Student: What surface does the binder cover on this DinB-like domain-containing protein from Actinomycetes?

Target: MADMIVPDPVTRDILAAFENVRYQLFGRLEGLTDAEYHWEPVGDCIGIRPGDDGLFRVATLFPESSPEAPDPVTTIAWRIWHIGNLCLRGYVIYLFDDVPDYGDRDVWPGTAKEGIQALAEDWEHFISRIAALGDKRLLAPIGMGPGGWADETYLKLALHALKEVTHHGGEIGLLRDLYLREGV

Starting binder: SNIYYVMDLAREKPKAGDKPSPEGEALYDAAVKAYKAGDYKKAEELAVQLAEHAKTNKELWDQLMLLIIMLS

Computed backbone of the complex, before any changes:
């Protein structure tokens, strides 16, 4: 297709920002081991842990937790789950019409390789839907989902998602840097 | 912080589809209003209260999940 005009410049700038973050984050994840993926730098860390059935799920908070307690430290696995399953997949499930069959959502991969692949899939599912909107639809109210998001724009959603992947992506990179310096 | 606590309260989707209570709906509306006003701490506090109502109501649970995502 000949590109005789600059179509959808807002969409293109958003997708470019996501691609830059994707490049940086997945570069930081290159060669991630299962030991790094599950590393708990402090006691009382929250991660992705096997249940009795051998399937991995988000670990519960400790019994003494409260709203007043300090935020828990979480593992790289948990942060990849947070970006992928909770945020990117959540946006697709609740705020778009064409939802893939995700099956049981509370299960997340217990290995680094599969966790990174699951994140890449959730990323692609979200980004492909943003890309398909075009600027007109992007700048319009979502119009679906629980009322809090229905009157927000898909632009607001995309910006929120960009904040999530950037913020937690930086945390993932730092955790890995700490492991490589302290885990020896 | 309330957001990690709310995530833990909401880790399992309820199987029952009871009608949302007026109290639960009011909590969700107040939390969204606080979020849109930039009062994120208030929105988080309301999310904790909403989580108790969402344990037995699928519609409120979906609302809570989106609120968690908004506050993350």
């Amino acid at each position: 297709m000949a590109d005789m005009i600059v179509p959808d410049p807002v969409t293109r700038d958003i997708l470019a920002a996501f691609e830059n973050v994707r490049y940086q984050l997945f570069g930081r994840l290159e060669g991630l081991t299962d030991a790094e993926y599950h590393w708990e730098p402090v006691g009382d860390c929250i991660g992705i842990r096997p249940g009795d059935d051998g399937l991995f799920r988000v670990a519960t908070l400790f019994p003494e937790s409260s709203p007043e307690a300090p935020d828990p430290v979480t593992t790289i696995a948990w942060r990849i789950w947070h970006i992928g399953n909770l945020c990117l997949r959540g946006y697709v499930i609740y705020l778009f019409d064409d939802v893939p069959d995700y099956g049981d959502r509370d299960v997340w991969p217990g290995t680094a390789k599969e966790g990174i692949q699951a994140l890449a899939e959730d990323w692609e599912h979200f980004i492909s839907r943003i890309a398909a909107l075009g600027d007109k639809r992007l700048l319009a109210p979502i119009g679906m989902g629980p009322g809090g998001w229905a009157d927000e724009t898909y632009l607001k959603l995309a910006l929120h998602a960009l904040k999530e992947v950037t913020h937690h992506g930086g945390e993932i990179g730092l955790l890995r840097d700490l492991y490589l310096r302290e885990g020896v | 912080s309330n957001i990690y606590y709310v995530m833990d309260l909401a880790r399992e989707k309820p199987k029952a589809g009871d009608k949302p209570s007026p109290e639960g709906e009011a909590l969700y509306d107040a939390a969204v209003k606080a979020y849109k006003a930039g009062d994120y701490k208030k929105a988080e506090e309301l999310a904790v209260q909403l989580a108790e109502h969402a344990k037995t109501n699928k519609e409120l649970w979906d609302q809570l999940m989106l609120l968690i995502i908004m506050l993350s």

Tutor: Binder helix 1 lies against the target's T60–P72 loop and helical W78 and L86. Helices 2 and 4 meet the target's P146–E152 loop, and helix 4 also covers its G90, Y91 and Y94. All structures and effects on binding here are computed, not measured.

Student: What do M7→I and I69→M do to the binder?

Tutor: This variant outperforms the start in silico and becomes the incumbent. In helix 1, I7 keeps target W78 and L86 and adds W81. In helix 4, M69 trades target L86 for Y94, retaining G90 and Y91. Both nonpolar side chains plausibly suit these aromatic surroundings, though neither can be credited alone.

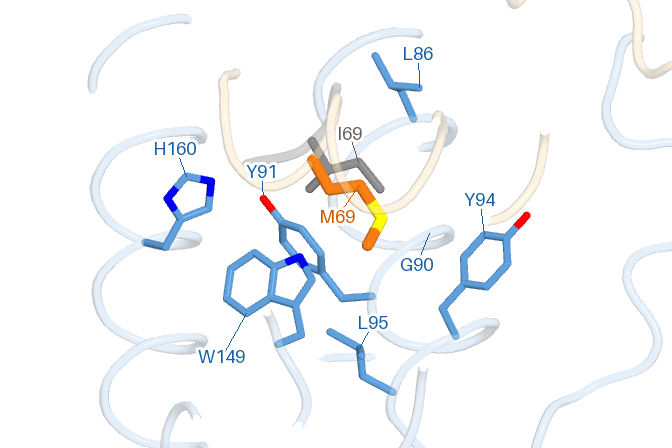
I69→M near target G90, Y91 and Y94, with the old side chain gray, the new one orange and target residues blue. Only one of the repeated predictions is pictured each time, with dashes for its possible hydrogen bonds; some don't hold up in repeat predictions, and the text doesn't count them.

Student: And V32→I with Q63→A?

Tutor: The pair is predicted to be severely damaging. V32 in helix 2 rested on target G148, and Q63 in helix 4 on target P146. The variant cannot be placed reliably, so the cause is unclear.

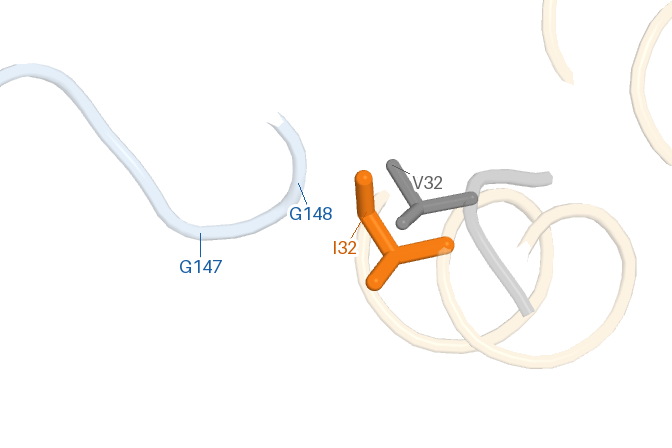
V32→I laid onto the earlier pose, beside target G147 and G148.

Student: How about D8→V and D62→I?

Tutor: That is a far poorer predicted binder. D8 lay against target T60 and L61, hydrogen-bonding to the latter's backbone; valine only grazes T60. I62 still touches target Y94 but loses the hydrogen bond. Removing these polar anchors probably hurts.

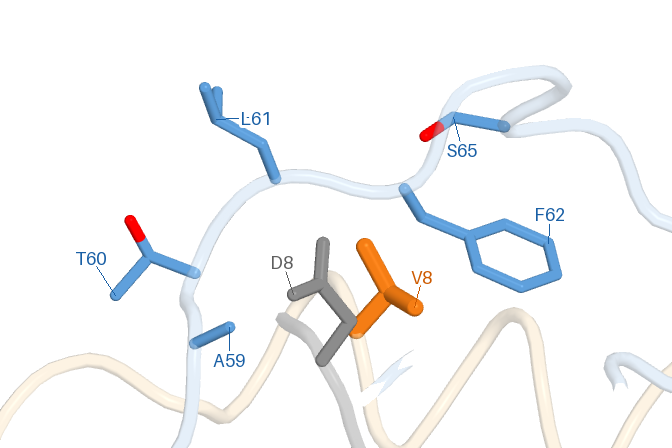
D8→V beside target T60, L61 and F62.

Student: What about K36→L with D62→N?

Tutor: It underperforms badly in silico. K36, in helix 2, formed salt bridges with target D151 and E152 and a hydrogen bond to the G148 backbone; leucine merely touches E152. N62 preserves both interactions with target Y94, making lysine's loss the likelier cause.

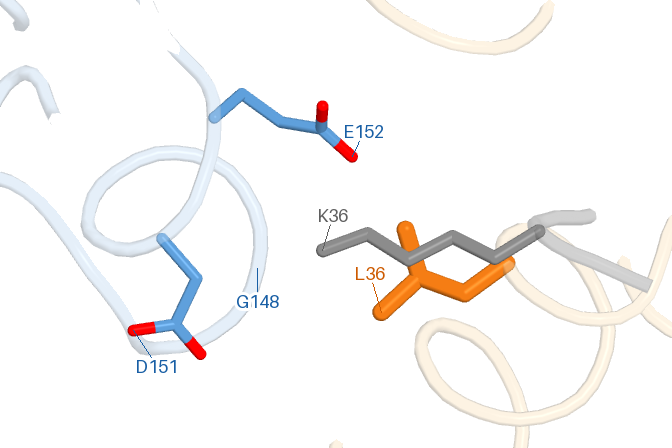
K36→L near target G148, D151 and E152.

Student: Suppose we take I7→V and K36→Q?

Tutor: They are predicted to be very damaging. Smaller V7 retains target W81 but loses W78 and L86. Q36 hydrogen-bonds to target G148 and E152 but, being neutral, forms no salt bridges. Either loss could matter.

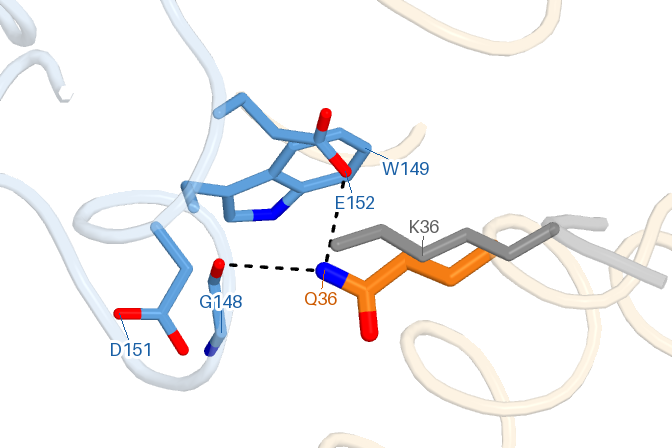
K36→Q near target G148, D151 and E152.

Student: D62→W together with L66→Q?

Tutor: The result is a much poorer predicted binder, with no trustworthy placement. D62 hydrogen-bonded to target Y94, while L66 nestled against target Y94, P146 and W149. Added bulk at 62, or polarity among those rings, may disrupt helix 4's fit.

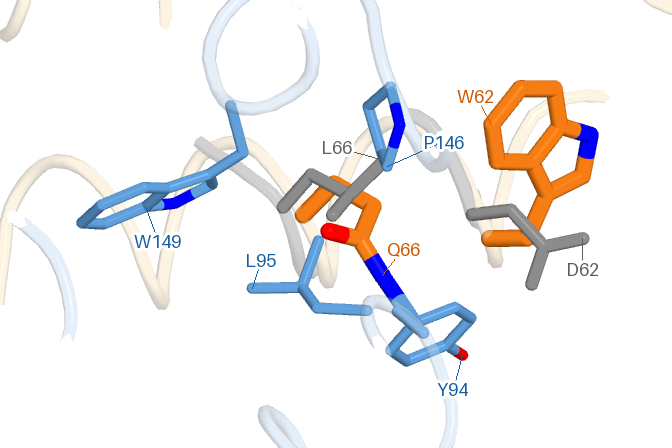
L66→Q and D62→W near target Y94, P146 and W149.

Student: What happens with S1→L and M69→Y?

Tutor: This variant greatly underperforms in silico. Leucine forfeits serine's side-chain hydrogen bond to target D71 and a backbone bond to target A69. Y69 keeps methionine's partners and adds target L86, while binder S72 loses its bond to target K163. The contacts do not clearly explain so large a drop.

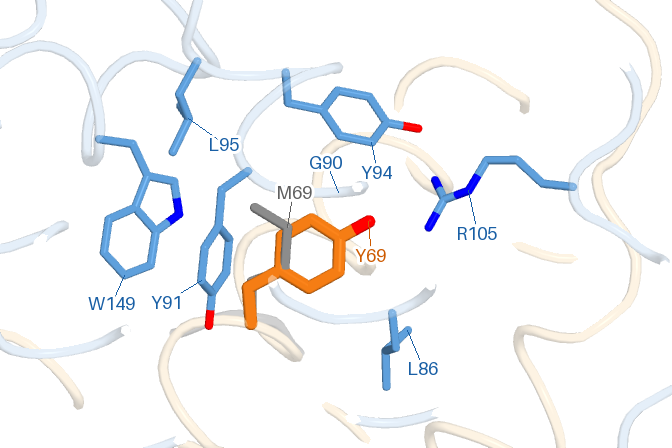
M69→Y among target L86, G90, Y91 and Y94.

Student: And N2→R with R11→Q?

Tutor: These helix 1 changes are predicted to be advantageous, and both enter the incumbent. R2 settles against target P67, which asparagine only brushed. Q11 keeps target V58 and gives up T60. Arginine's longer reach may help, but its contribution is not isolated.

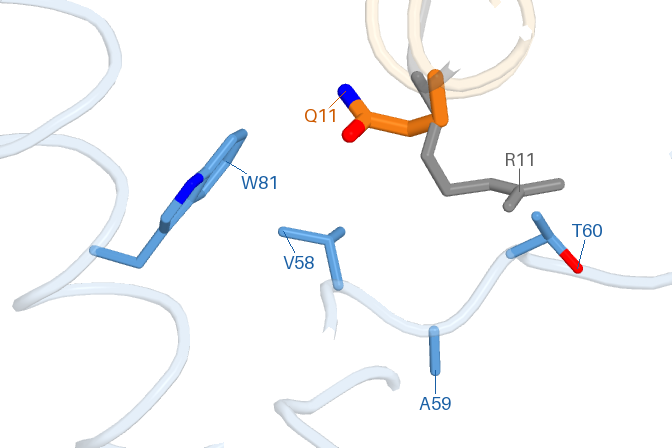
R11→Q near target V58 and T60.

Student: How do D62→Q and L66→V fare?

Tutor: They make a far poorer predicted binder. The binder shifts, and neither position holds the target consistently, abandoning target Y94, P146 and W149. Even binder I7 loses target W81 and L86, suggesting that this part of helix 4 steadies the whole arrangement.

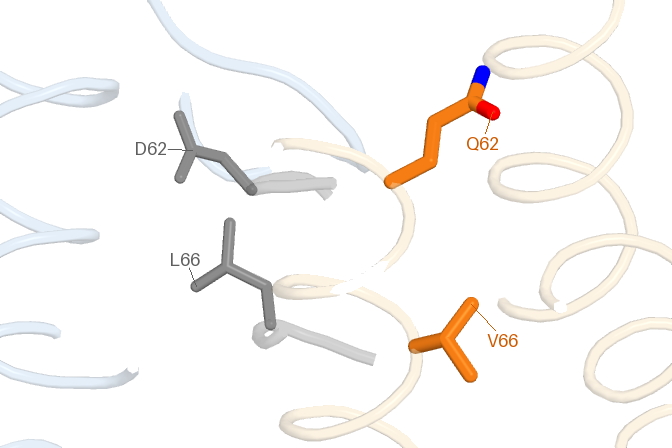
L66→V and D62→Q, with the old binder laid onto the new pose and no target residue close enough to draw.

Student: What of R2→F and V48→K?

Tutor: The variant underperforms in silico. Position 2, and position 48 in helix 3, touch target P67 before and after. Binder Y5 loses target S65, but that says little about why.

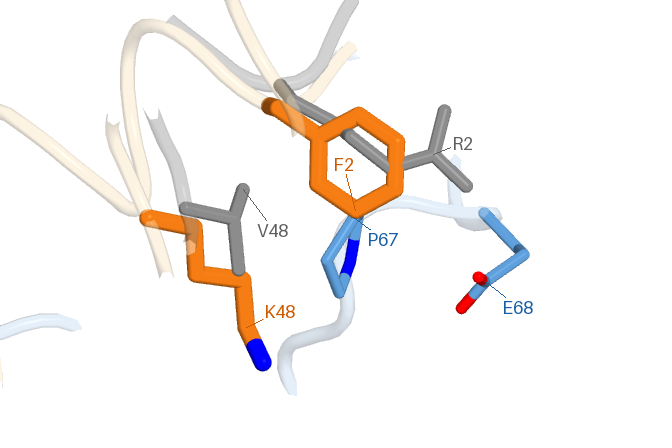
R2→F and V48→K near target P67 and E68.

Student: K36→E with M65→I?

Tutor: That combination is predicted to be highly damaging. Glutamate loses lysine's salt bridge to target E152 and puts negative charge near target D151. Position 65 still meets target Y94, so repulsion is the more likely explanation.

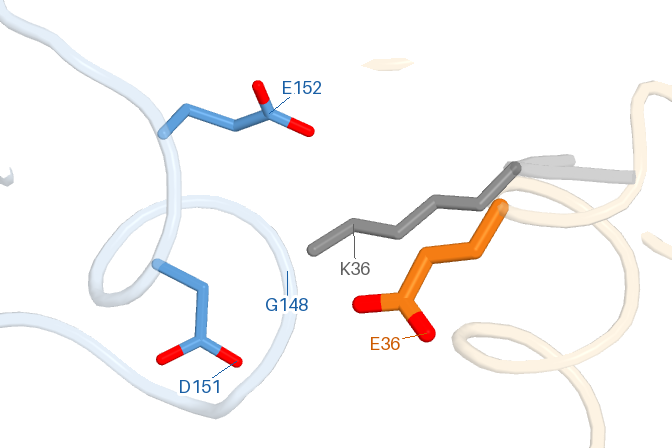
K36→E near target D151 and E152.

Student: And S1→D with L66→I?

Tutor: It is a poorer predicted binder. D1 gains backbone hydrogen bonds to the target loop but brings like charge close to target D71. I66 retains leucine's nonpolar partners yet loses the backbone bond to target W149. Either could be responsible.

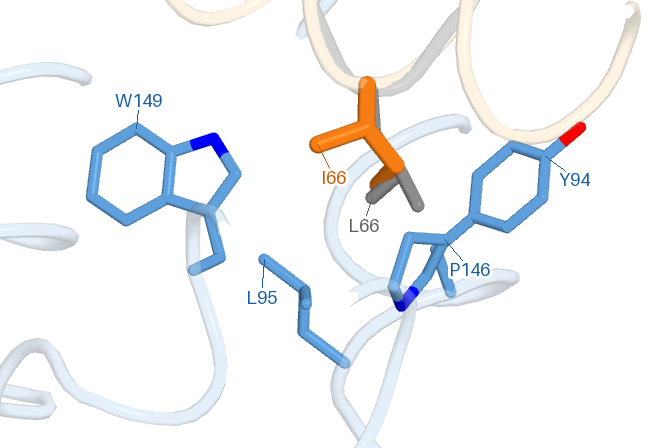
L66→I beside target Y94, P146 and W149.

Student: What do Y4→F and M69→F give?

Tutor: Together they underperform in silico. Without its hydroxyl, position 4 loses the hydrogen bond to target R79 and trades target D71 for I46 and L61. F69 adds target W149 to methionine's partners, but the extra nonpolar contact apparently does not compensate.

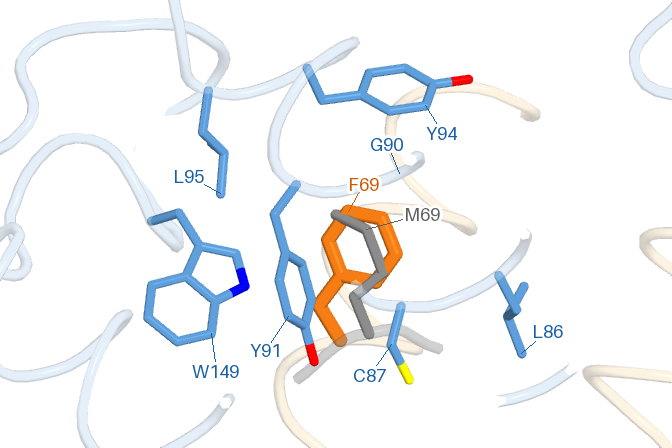
M69→F among target G90, Y91, Y94 and W149.

Student: How about Y5→F and L66→Y?

Tutor: These are predicted to be strongly damaging. The binder moves, and position 5 leaves target S65, S66 and P67 for P72. Y66 adds target L95 but loses the backbone bond to W149. Its rigid ring may displace the binder, loosening helix 1's hold.

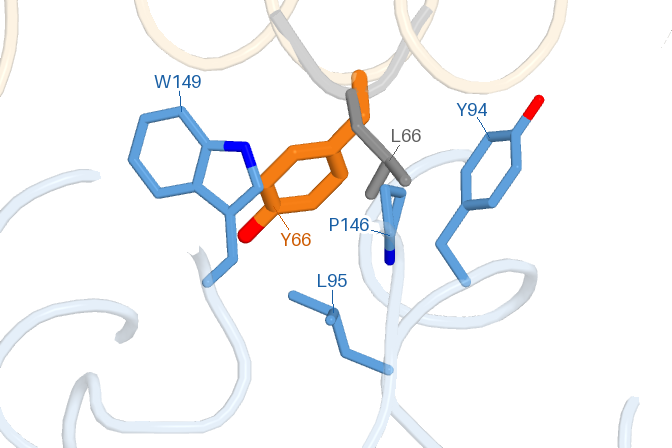
L66→Y near target Y94, L95, P146 and W149.

Student: And Y5→R with L66→M?

Tutor: This is a better predicted binder, and it becomes the incumbent. R5 exchanges tyrosine's loop contacts for a salt bridge with target E64. M66 keeps target P146 and W149, swaps Y94 for L95 and loses the backbone bond. Binder Y28, V32 and Y35 now engage target W149. Flexible methionine may allow that rearrangement, though the two changes cannot be separated.

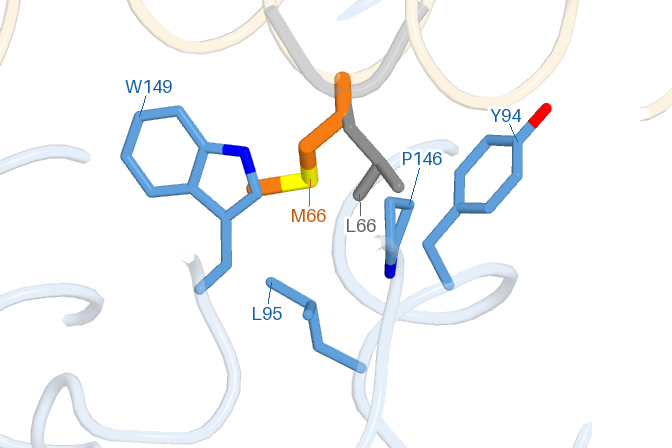
L66→M near target L95, P146 and W149.

Student: What about S1→N with R5→F?

Tutor: They are predicted to be tolerated, with about the same result, so the incumbent stays. N1, where serine bonded only to target D71, adds backbone bonds along that loop. F5 replaces the salt bridge with contacts to target L61, S66 and P67. Gains and losses may cancel.

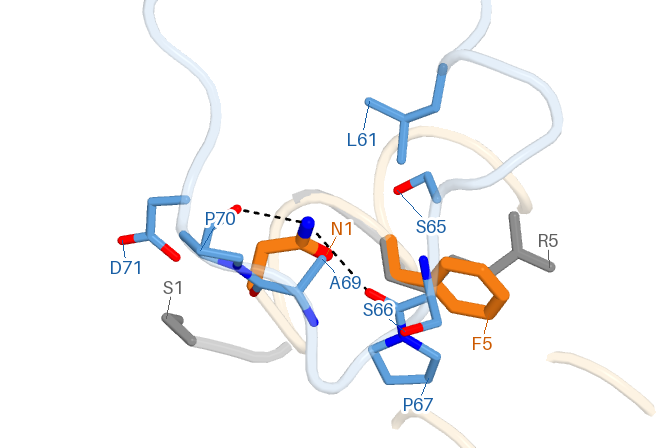
S1→N and R5→F near target L61, S66, P67 and D71.

Student: Which design is best overall?

Tutor: The incumbent, carrying N2→R, Y5→R, M7→I, R11→Q, L66→M and I69→M. It is a far better predicted binder than the start, with a confidently modelled interface.

Final binder: SRIYRVIDLAQEKPKAGDKPSPEGEALYDAAVKAYKAGDYKKAEELAVQLAEHAKTNKELWDQLMMLIMMLS

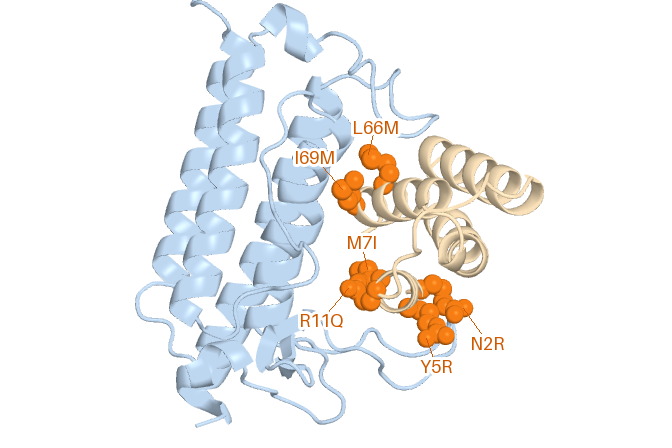
The final complex, with the target pale blue, the binder pale orange and side chains differing from the start as orange spheres.

Student: So what does this target want?

Tutor: Since changes came in pairs, individual preferences are inferences. The predictions favor flexible nonpolar side chains on helix 4: M66 against target L95, P146 and W149, and M69 against target G90, Y91 and Y94. On helix 1, they favor I7 against the target's tryptophans.

Polar anchors accompany these: binder Y4 to target R79, D8 along the target's T60–F62 stretch, D62 to target Y94, and positive K36 to target D151 and E152. Binder positions 1 and 5 appear more adaptable.

The predictions argue against neutral or acidic residues at binder position 36, acid at 1, aromatic rings at 66 or 69, short or polar residues at 66, and replacing D8 or D62 with nonpolar side chains.